# Designing a minibinder against a spore coat protein

A methionine lies on a strand of our target, a spore coat protein from the Parcubacteria group. Around its flexible, oily side chain are other hydrophobic residues, an arginine, a lysine and several loops. What should a binder offer such a surface?

Target sequence: MIQGVAIKKVTAHKSEDGFFAELAKAGEEIFHEIRQTSYSETSAGAIKAFHNHKEYWEMWCVIKGRAKIVLADIREDSPTKGEIEVVMTGEGDMKVIAIPPGVAHGYQVLGTTPMGIIYHAGKEYDPANPGIEEIPHDSPMIGFDWSAV

Starting minibinder, 67 residues: MKKIIDFMAVDDEDGTIELVLLADDLSVIEYEFKAENVKDATLDEEKQILTIIAEDGVYEIDLEKLQ

Predicted structure:
Amino acid sequence: MIQGVAIKKVTAHKSEDGFFAELAKAGEEIFHEIRQTSYSETSAGAIKAFHNHKEYWEMWCVIKGRAKIVLADIREDSPTKGEIEVVMTGEGDMKVIAIPPGVAHGYQVLGTTPMGIIYHAGKEYDPANPGIEEIPHDSPMIGFDWSAV
Amino acid sequence: MKKIIDFMAVDDEDGTIELVLLADDLSVIEYEFKAENVKDATLDEEKQILTIIAEDGVYEIDLEKLQ
């Protein structure tokens, strides 16, 4: 278990007209400052990994489709350095994942339908100074095998 | 044989359930089967049995035989 990572299981309150779900509330363990909220959709089977943000937290929630979320602790001074965590989530089993600064993160879309994900970031995107490190998804630095079955 | 350590069991279209299984080597394995609406699901890690309670019955899935 990577130090600082927190996972909230989202409860969907179903009715005859749909459902209501609270994602992240101030005062919850997973909650961190939100400076920007973004949404993306990604095609089935696609891999989007890895990104690393040393200055801020993110909270992720997959609200459409399904994905495996992969977290890798590459922080120099972490007691969990070198650990990799896989979280399966999406429609019907939604989770909010709090990702500490310095933890590399990414996902692969599962199933045959597109995946939709909400990102809550602790910093506004600044194109002059984005503060984002990109690491190839197959980098030996992390050593995660996206093709393993 | 991989040991399954976590799962998702979610309803799909046309009376099927999608199983997404996480193995201890961090690989992910997907299966489908026919059942009506998941109500509950539990994993017995020691026995490697996944029990799914659906509207049309209770399903015991031997994860070792699935592999």

That methionine is target Met88, and at the outset binder Asp6, Met8, Val20, Leu22 and Val28 rest against it. A script chooses replacements in the binder, and each mutant is compared with its parent, the best design so far. Every structure and effect on binding here comes from computation, not experiment.

## 1. Positions 7, 20 and 30

We change phenylalanine 7 to valine, valine 20 to alanine and glutamate 30 to leucine. Phe7 grazes target Met88 and Asp93, Val20 rests on Met88, and Glu30 hydrogen-bonds to the backbone of target Gly111. Judge this mutant: does binding drop?

Prediction: Yes, it drops steeply.

The mutant cannot be placed reliably on the target. Lost hydrophobic bulk and a lost hydrogen bond are both plausible causes.

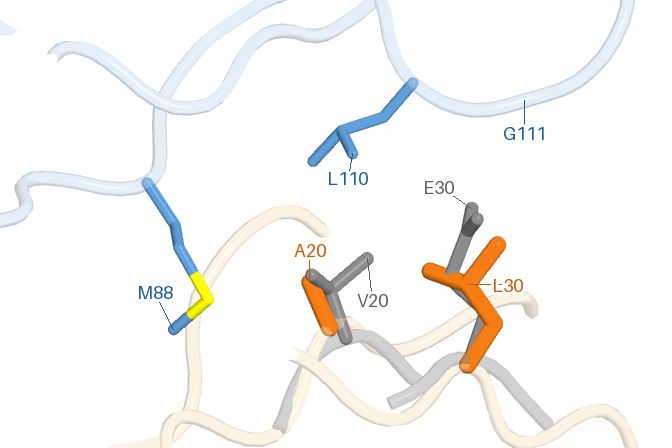
Valine 20 to alanine and glutamate 30 to leucine, overlaid on the parent's pose, with old side chains gray, new ones orange, and target Met88, Leu110 and Gly111 blue. Throughout, dashed lines are the polar contacts of just the one model drawn; the discussion ignores those that don't recur across predictions.

## 2. Positions 7, 8 and 29

Now take phenylalanine 7 to asparagine, methionine 8 to tryptophan and isoleucine 29 to phenylalanine. Met8 lies against target Arg66, Met88, Thr89 and Asp93, while Phe7 and Ile29 only brush the target. How does binding change?

Prediction: It erodes severely.

No dependable binding arrangement emerges. A rigid tryptophan may not fit where methionine bends, though either companion replacement could be responsible.

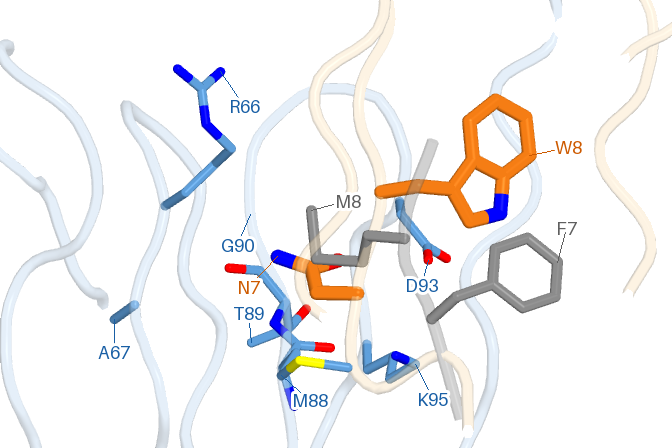
Methionine 8 to tryptophan and phenylalanine 7 to asparagine, overlaid on the parent's pose by target Arg66, Met88, Thr89 and Asp93.

## 3. Position 24

Binder Asp24 sits in a loop, without lasting target contact. Does changing aspartate 24 to glutamate improve recognition?

Prediction: No; recognition is essentially unaffected.

The longer side chain keeps its charge and likewise finds no partner.

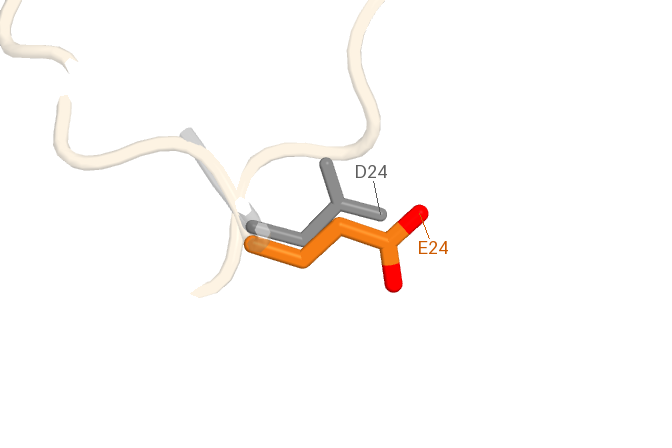
Aspartate 24 to glutamate, with no target residue nearby.

## 4. Positions 34, 36 and 52

Consider lysine 34 to asparagine and glutamate 36 to lysine, in a loop, with isoleucine 52 to valine, in strand 5. None of the old residues holds the target. Stronger binder, weaker binder, or no change?

Prediction: Stronger binder.

The new residues also stay off the target, but binder Asp12 gains a salt bridge to target Arg66. The effect seems indirect, and no single replacement can be credited. All three carry forward.

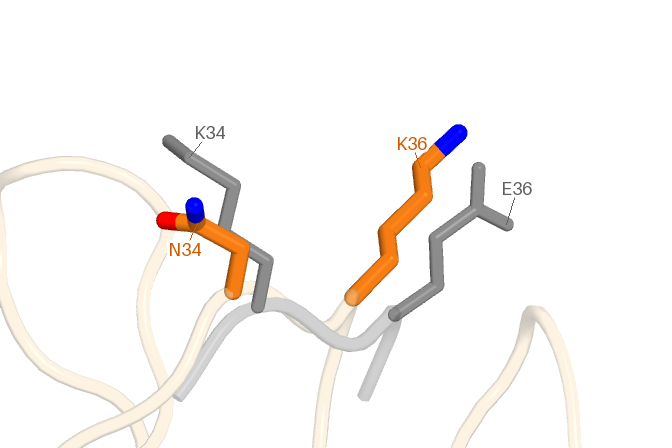
Lysine 34 to asparagine and glutamate 36 to lysine, with no target residue nearby.

## 5. Position 31

Binder Tyr31, on strand 3, has no regular target partner. Judge tyrosine 31 to arginine: does binding drop?

Prediction: No, it holds about steady.

Arginine finds no partner either, and the parent stays.

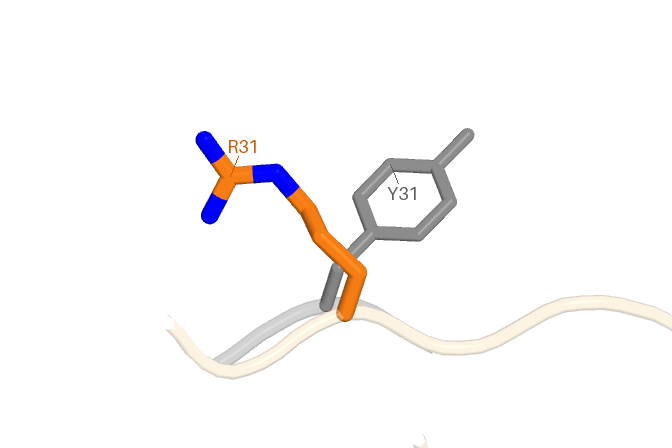
Tyrosine 31 to arginine, with no target residue in range.

## 6. Position 42

Binder Thr42, on strand 4, lies off the interface. Briefly, how does threonine 42 to serine change binding?

Prediction: It leaves binding much as is.

Serine keeps the hydroxyl and sheds a methyl group that the target apparently does not use.

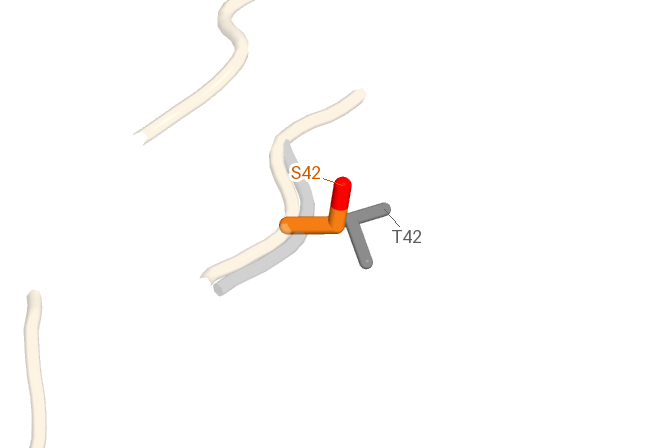
Threonine 42 to serine, with no target residue nearby.

## 7. Position 33

Binder Phe33, on strand 3, makes no sustained target contact. Does phenylalanine 33 to leucine confer improved recognition?

Prediction: Yes, recognition improves.

Leucine makes none either, so the contacts do not explain the gain. Leu33 joins the parent.

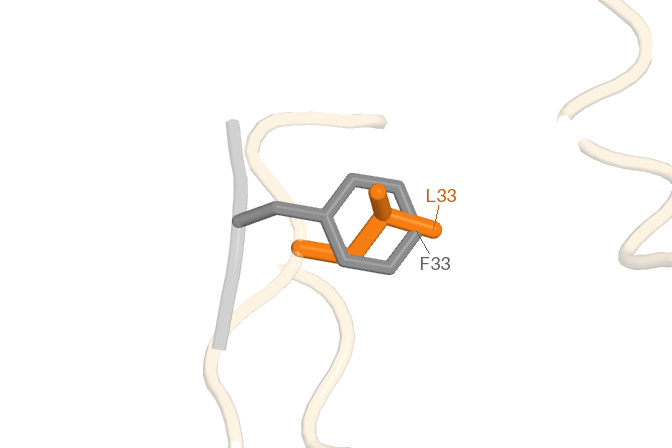
Phenylalanine 33 to leucine, with no target residue in range.

## 8. Positions 18, 22 and 30

Take glutamate 18 to asparagine, leucine 22 to glutamine and glutamate 30 to aspartate. In this parent both glutamates form salt bridges with target Arg66, and Glu30 also engages target Leu110 and Gly111. Leu22 covers target Val86 and Met88. Which bin: stronger, weaker or unchanged?

Prediction: A much weaker binder.

Its position on the target becomes uncertain. Removing one acid, shortening another and putting an amide on a hydrophobic patch could each contribute.

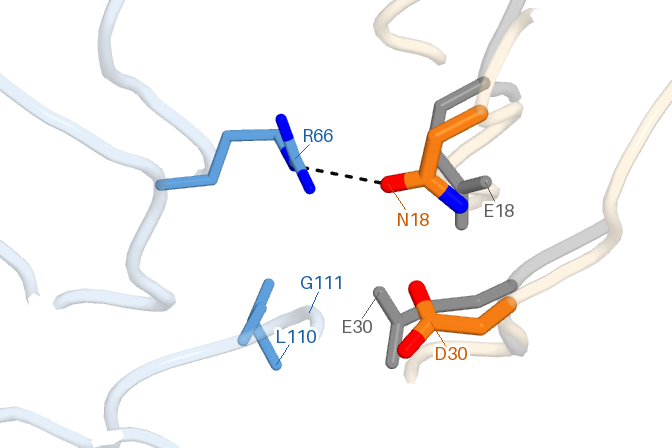
Glutamate 30 to aspartate and glutamate 18 to asparagine, beside target Arg66, Leu110 and Gly111.

## 9. Positions 22, 27 and 28

We change leucine 22 to isoleucine, serine 27 to alanine and valine 28 to tryptophan. Leu22 meets target Val86 and Met88, Ser27 meets target Ala148 and Val149, and Val28 meets target Lys68 and Met88. Does binding drop?

Prediction: Yes, it drops sharply.

No trustworthy complex results. Crowding by tryptophan is a reasonable suspicion, but that replacement is not tested alone.

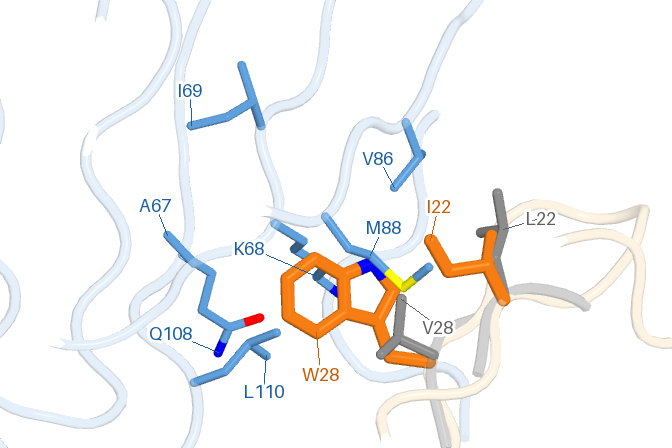
Valine 28 to tryptophan and leucine 22 to isoleucine, overlaid on the parent's pose by target Lys68, Val86 and Met88.

## 10. Position 30

Binder Glu30 pairs with target Arg66, leans on Leu110 and hydrogen-bonds to the Gly111 backbone. How does glutamate 30 to leucine, by itself, change binding?

Prediction: It erodes binding.

Leucine merely skims target Gly111. Binder Val28 gains a backbone hydrogen bond with target Ala148 but leaves Lys68, and binder Lys2 and Ser27 lose their holds on target Val149. The likely cause is that leucine's side chain supplies neither salt bridge nor hydrogen bond.

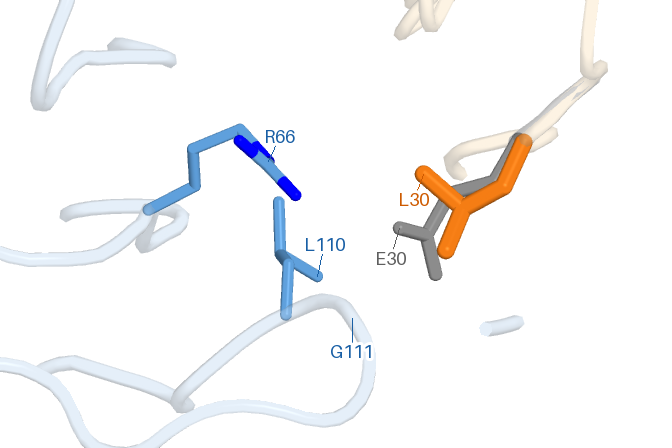
Glutamate 30 to leucine, beside target Arg66, Leu110 and Gly111.

## 11. Positions 20, 26 and 28

Consider valine 20 to leucine, leucine 26 to methionine and valine 28 to glutamate. Both valines touch target Met88, Val28 also touches target Lys68, and Leu26 covers target Ile84 and Val86. Does recognition improve?

Prediction: No, recognition worsens greatly.

Leu20 spans target Met88 and Leu110. Met26 touches target Val86 and Phe144 and makes a backbone hydrogen bond to target Lys68. Glu28 reaches Leu110 and forms a salt bridge with Lys68, but leaves Met88. Binder Asp12 and Glu18 lose contacts with target Arg66, as does binder Glu30 with Leu110. The losses apparently outweigh the new bonds.

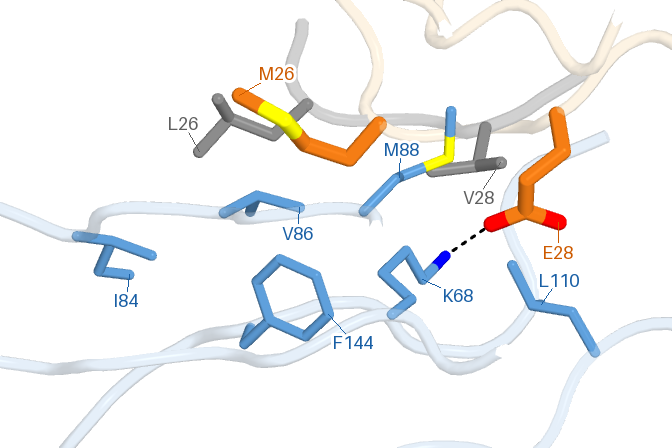
Valine 28 to glutamate and leucine 26 to methionine, beside target Lys68, Val86, Met88, Leu110 and Phe144.

## 12. Position 30

Recall that binder Glu30 engages target Arg66, Leu110 and Gly111. Where does glutamate 30 to phenylalanine belong: stronger binder, weaker binder, or no change?

Prediction: A far weaker binder.

The ring lies against target Leu110 and Val149, but glutamate's polar bonds vanish. Binder Lys2 loses its hydrogen bond to Val149, and binder Asp12 and Glu18 lose contacts with Arg66. As with leucine, hydrophobic surface seems a poor substitute for this acid.

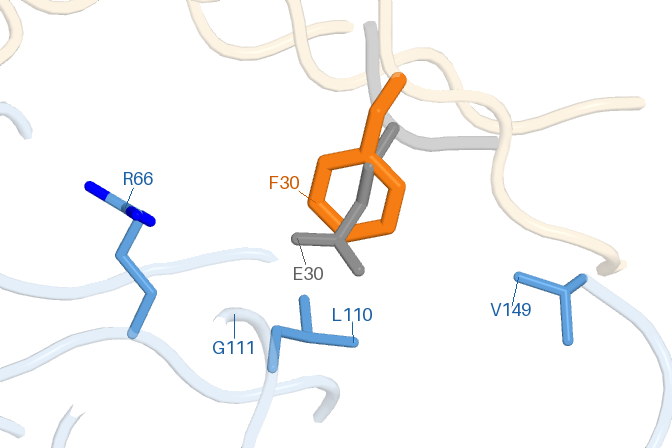
Glutamate 30 to phenylalanine, beside target Arg66, Leu110, Gly111 and Val149.

## 13. Position 7

Binder Phe7, on strand 1, only grazes target Met88 and Asp93. Judge phenylalanine 7 to isoleucine: does binding drop?

Prediction: Yes, it drops heavily.

The mutant has no reliable placement, which such slight contacts cannot explain. Perhaps the ring supports the binder's own fold, an idea that also fits the mutants containing valine or asparagine here.

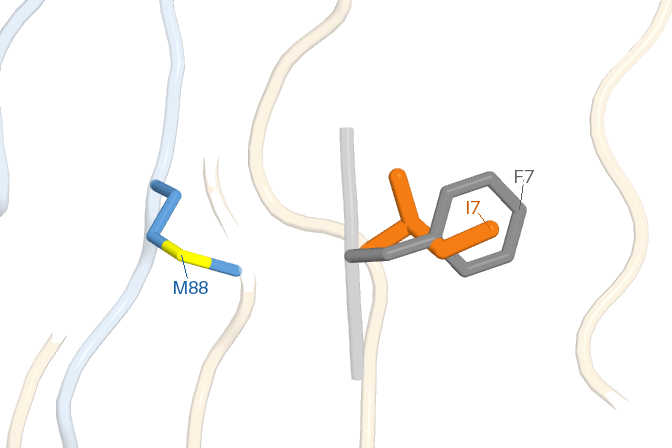
Phenylalanine 7 to isoleucine, overlaid on the parent's pose by target Met88.

## 14. Position 10

Binder Val10 sits against Gly92 in a target loop. What does valine 10 to tyrosine do to binding?

Prediction: It erodes binding.

Tyrosine settles against target Arg66 instead. Binder Asp12 and Glu18 lose contacts with that arginine, and binder Glu30 leaves target Leu110. The large ring probably disturbs the acids gathered there.

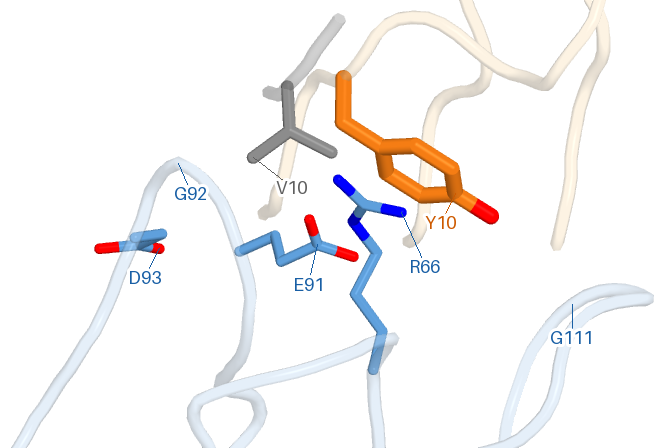
Valine 10 to tyrosine, beside target Arg66, Glu91, Gly92 and Asp93.

## 15. Positions 8, 18 and 26

Take methionine 8 to tryptophan, glutamate 18 to lysine and leucine 26 to glutamate. Met8 touches target Met88 and its neighbors, Glu18 pairs with target Arg66, and Leu26 covers target Ile84 and Val86. Is recognition improved?

Prediction: No, it becomes far worse.

No convincing bound arrangement appears. Each replacement offers a possible cause: excess bulk, a positive charge facing arginine, or an acid on an oily patch.

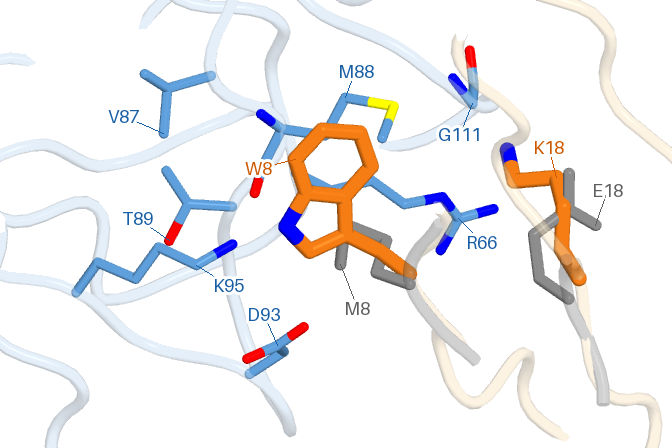
Methionine 8 to tryptophan and glutamate 18 to lysine, overlaid on the parent's pose by target Arg66, Met88 and Asp93.

## 16. Position 12

Binder Asp12 forms a salt bridge with target Arg66. Sort aspartate 12 to asparagine: stronger, weaker, or no change?

Prediction: No appreciable change.

The neutral amide only brushes Arg66. This bridge therefore seems dispensable, and is unlikely by itself to explain earlier gains or losses. The parent keeps Asp12.

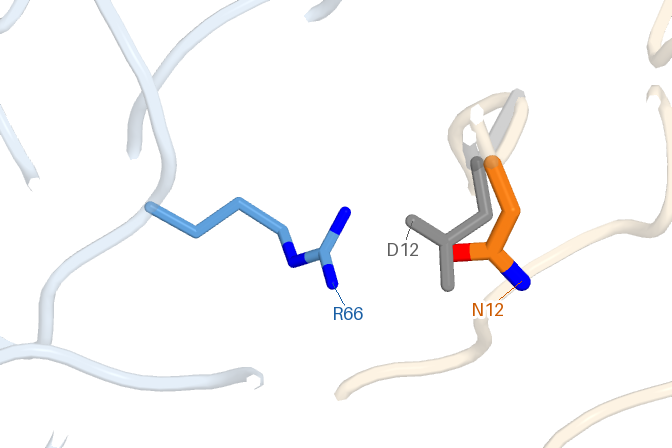
Aspartate 12 to asparagine, beside target Arg66.

## 17. Position 20

Binder Val20, on strand 2, rests on target Met88. Judge valine 20 to phenylalanine: does binding drop?

Prediction: No, it climbs.

The ring keeps Met88 and extends to target Leu110 and Gly111. Target Arg66 gains contact with binder Val10 and a backbone hydrogen bond with binder Asp11. Meanwhile binder Glu18, Val28 and Glu30 stop leaning on target Arg66, Lys68 and Leu110, respectively. Broader hydrophobic coverage probably outweighs those losses, and Phe20 carries forward.

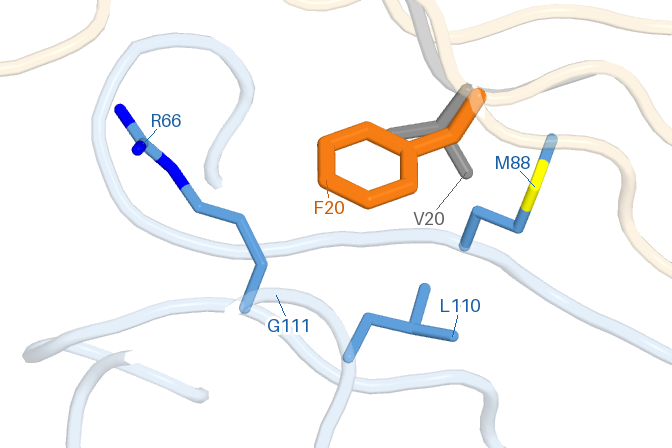
Valine 20 to phenylalanine, beside target Arg66, Met88, Leu110 and Gly111.

## 18. Position 20

Binder Phe20 spans target Met88, Leu110 and Gly111. How does phenylalanine 20 to tyrosine change binding?

Prediction: It leaves binding about the same.

Tyrosine keeps Met88 and Leu110 but not Gly111, suggesting that the shared ring is what counts. The parent retains phenylalanine.

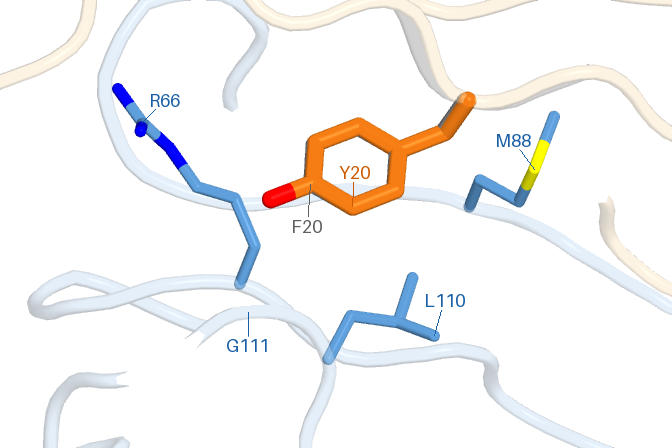
Phenylalanine 20 to tyrosine, beside target Arg66, Met88, Leu110 and Gly111.

## 19. Position 31

Binder Tyr31 still lacks a lasting target contact. In the present parent, does tyrosine 31 to arginine improve recognition?

Prediction: No; recognition is practically unaffected.

Arginine again stays off the interface, which presumably explains why.

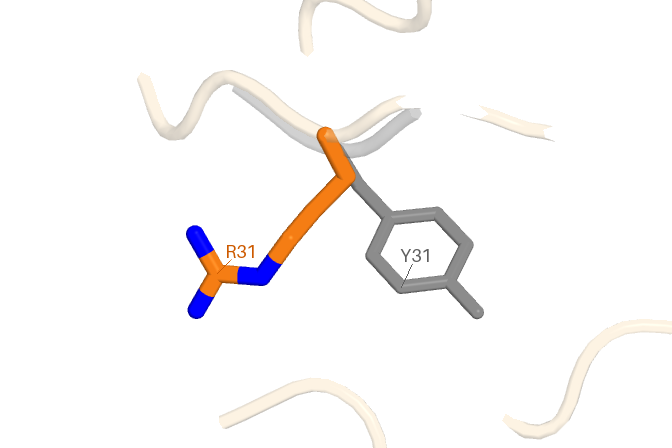
Tyrosine 31 to arginine, with no target residue nearby.

## What this target wants

The best design is mutant 17, predicted to bind far better than the start, with a confidently modelled interface. It combines valine 20 to phenylalanine, phenylalanine 33 to leucine, lysine 34 to asparagine, glutamate 36 to lysine and isoleucine 52 to valine.

Final sequence: MKKIIDFMAVDDEDGTIELFLLADDLSVIEYELNAKNVKDATLDEEKQILTVIAEDGVYEIDLEKLQ

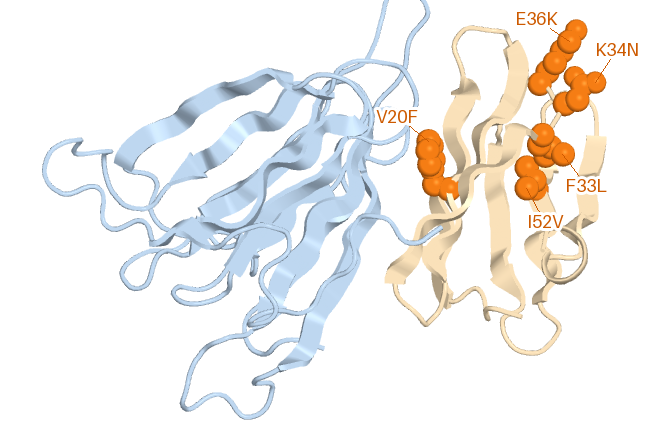
The final complex, with the target pale blue, the binder pale orange, and side chains that differ from the start as orange spheres.

The predictions favor a hydrophobic face around target Met88, built from binder Met8, Leu22, Val28 and an aromatic ring at position 20 that also reaches target Leu110. Binder Leu26 extends this face over target Ile84, Val86 and Phe144, while binder Lys2 and Ser27 hold the end of the target chain.

At the edges, they favor a compact valine at binder position 10 and glutamate at 30, hydrogen-bonded to the backbone of target Gly111. They also favor binder Phe7 and Leu33, although neither makes substantial target contact.

They argue against hydrophobic replacements for Glu30, tyrosine at 10 and loss of the ring at 7. Tryptophan at 8 or 28, lysine at 18, and polar or charged residues at 22, 26 or 28 also look unfavorable, though that evidence comes only from mutants with several replacements.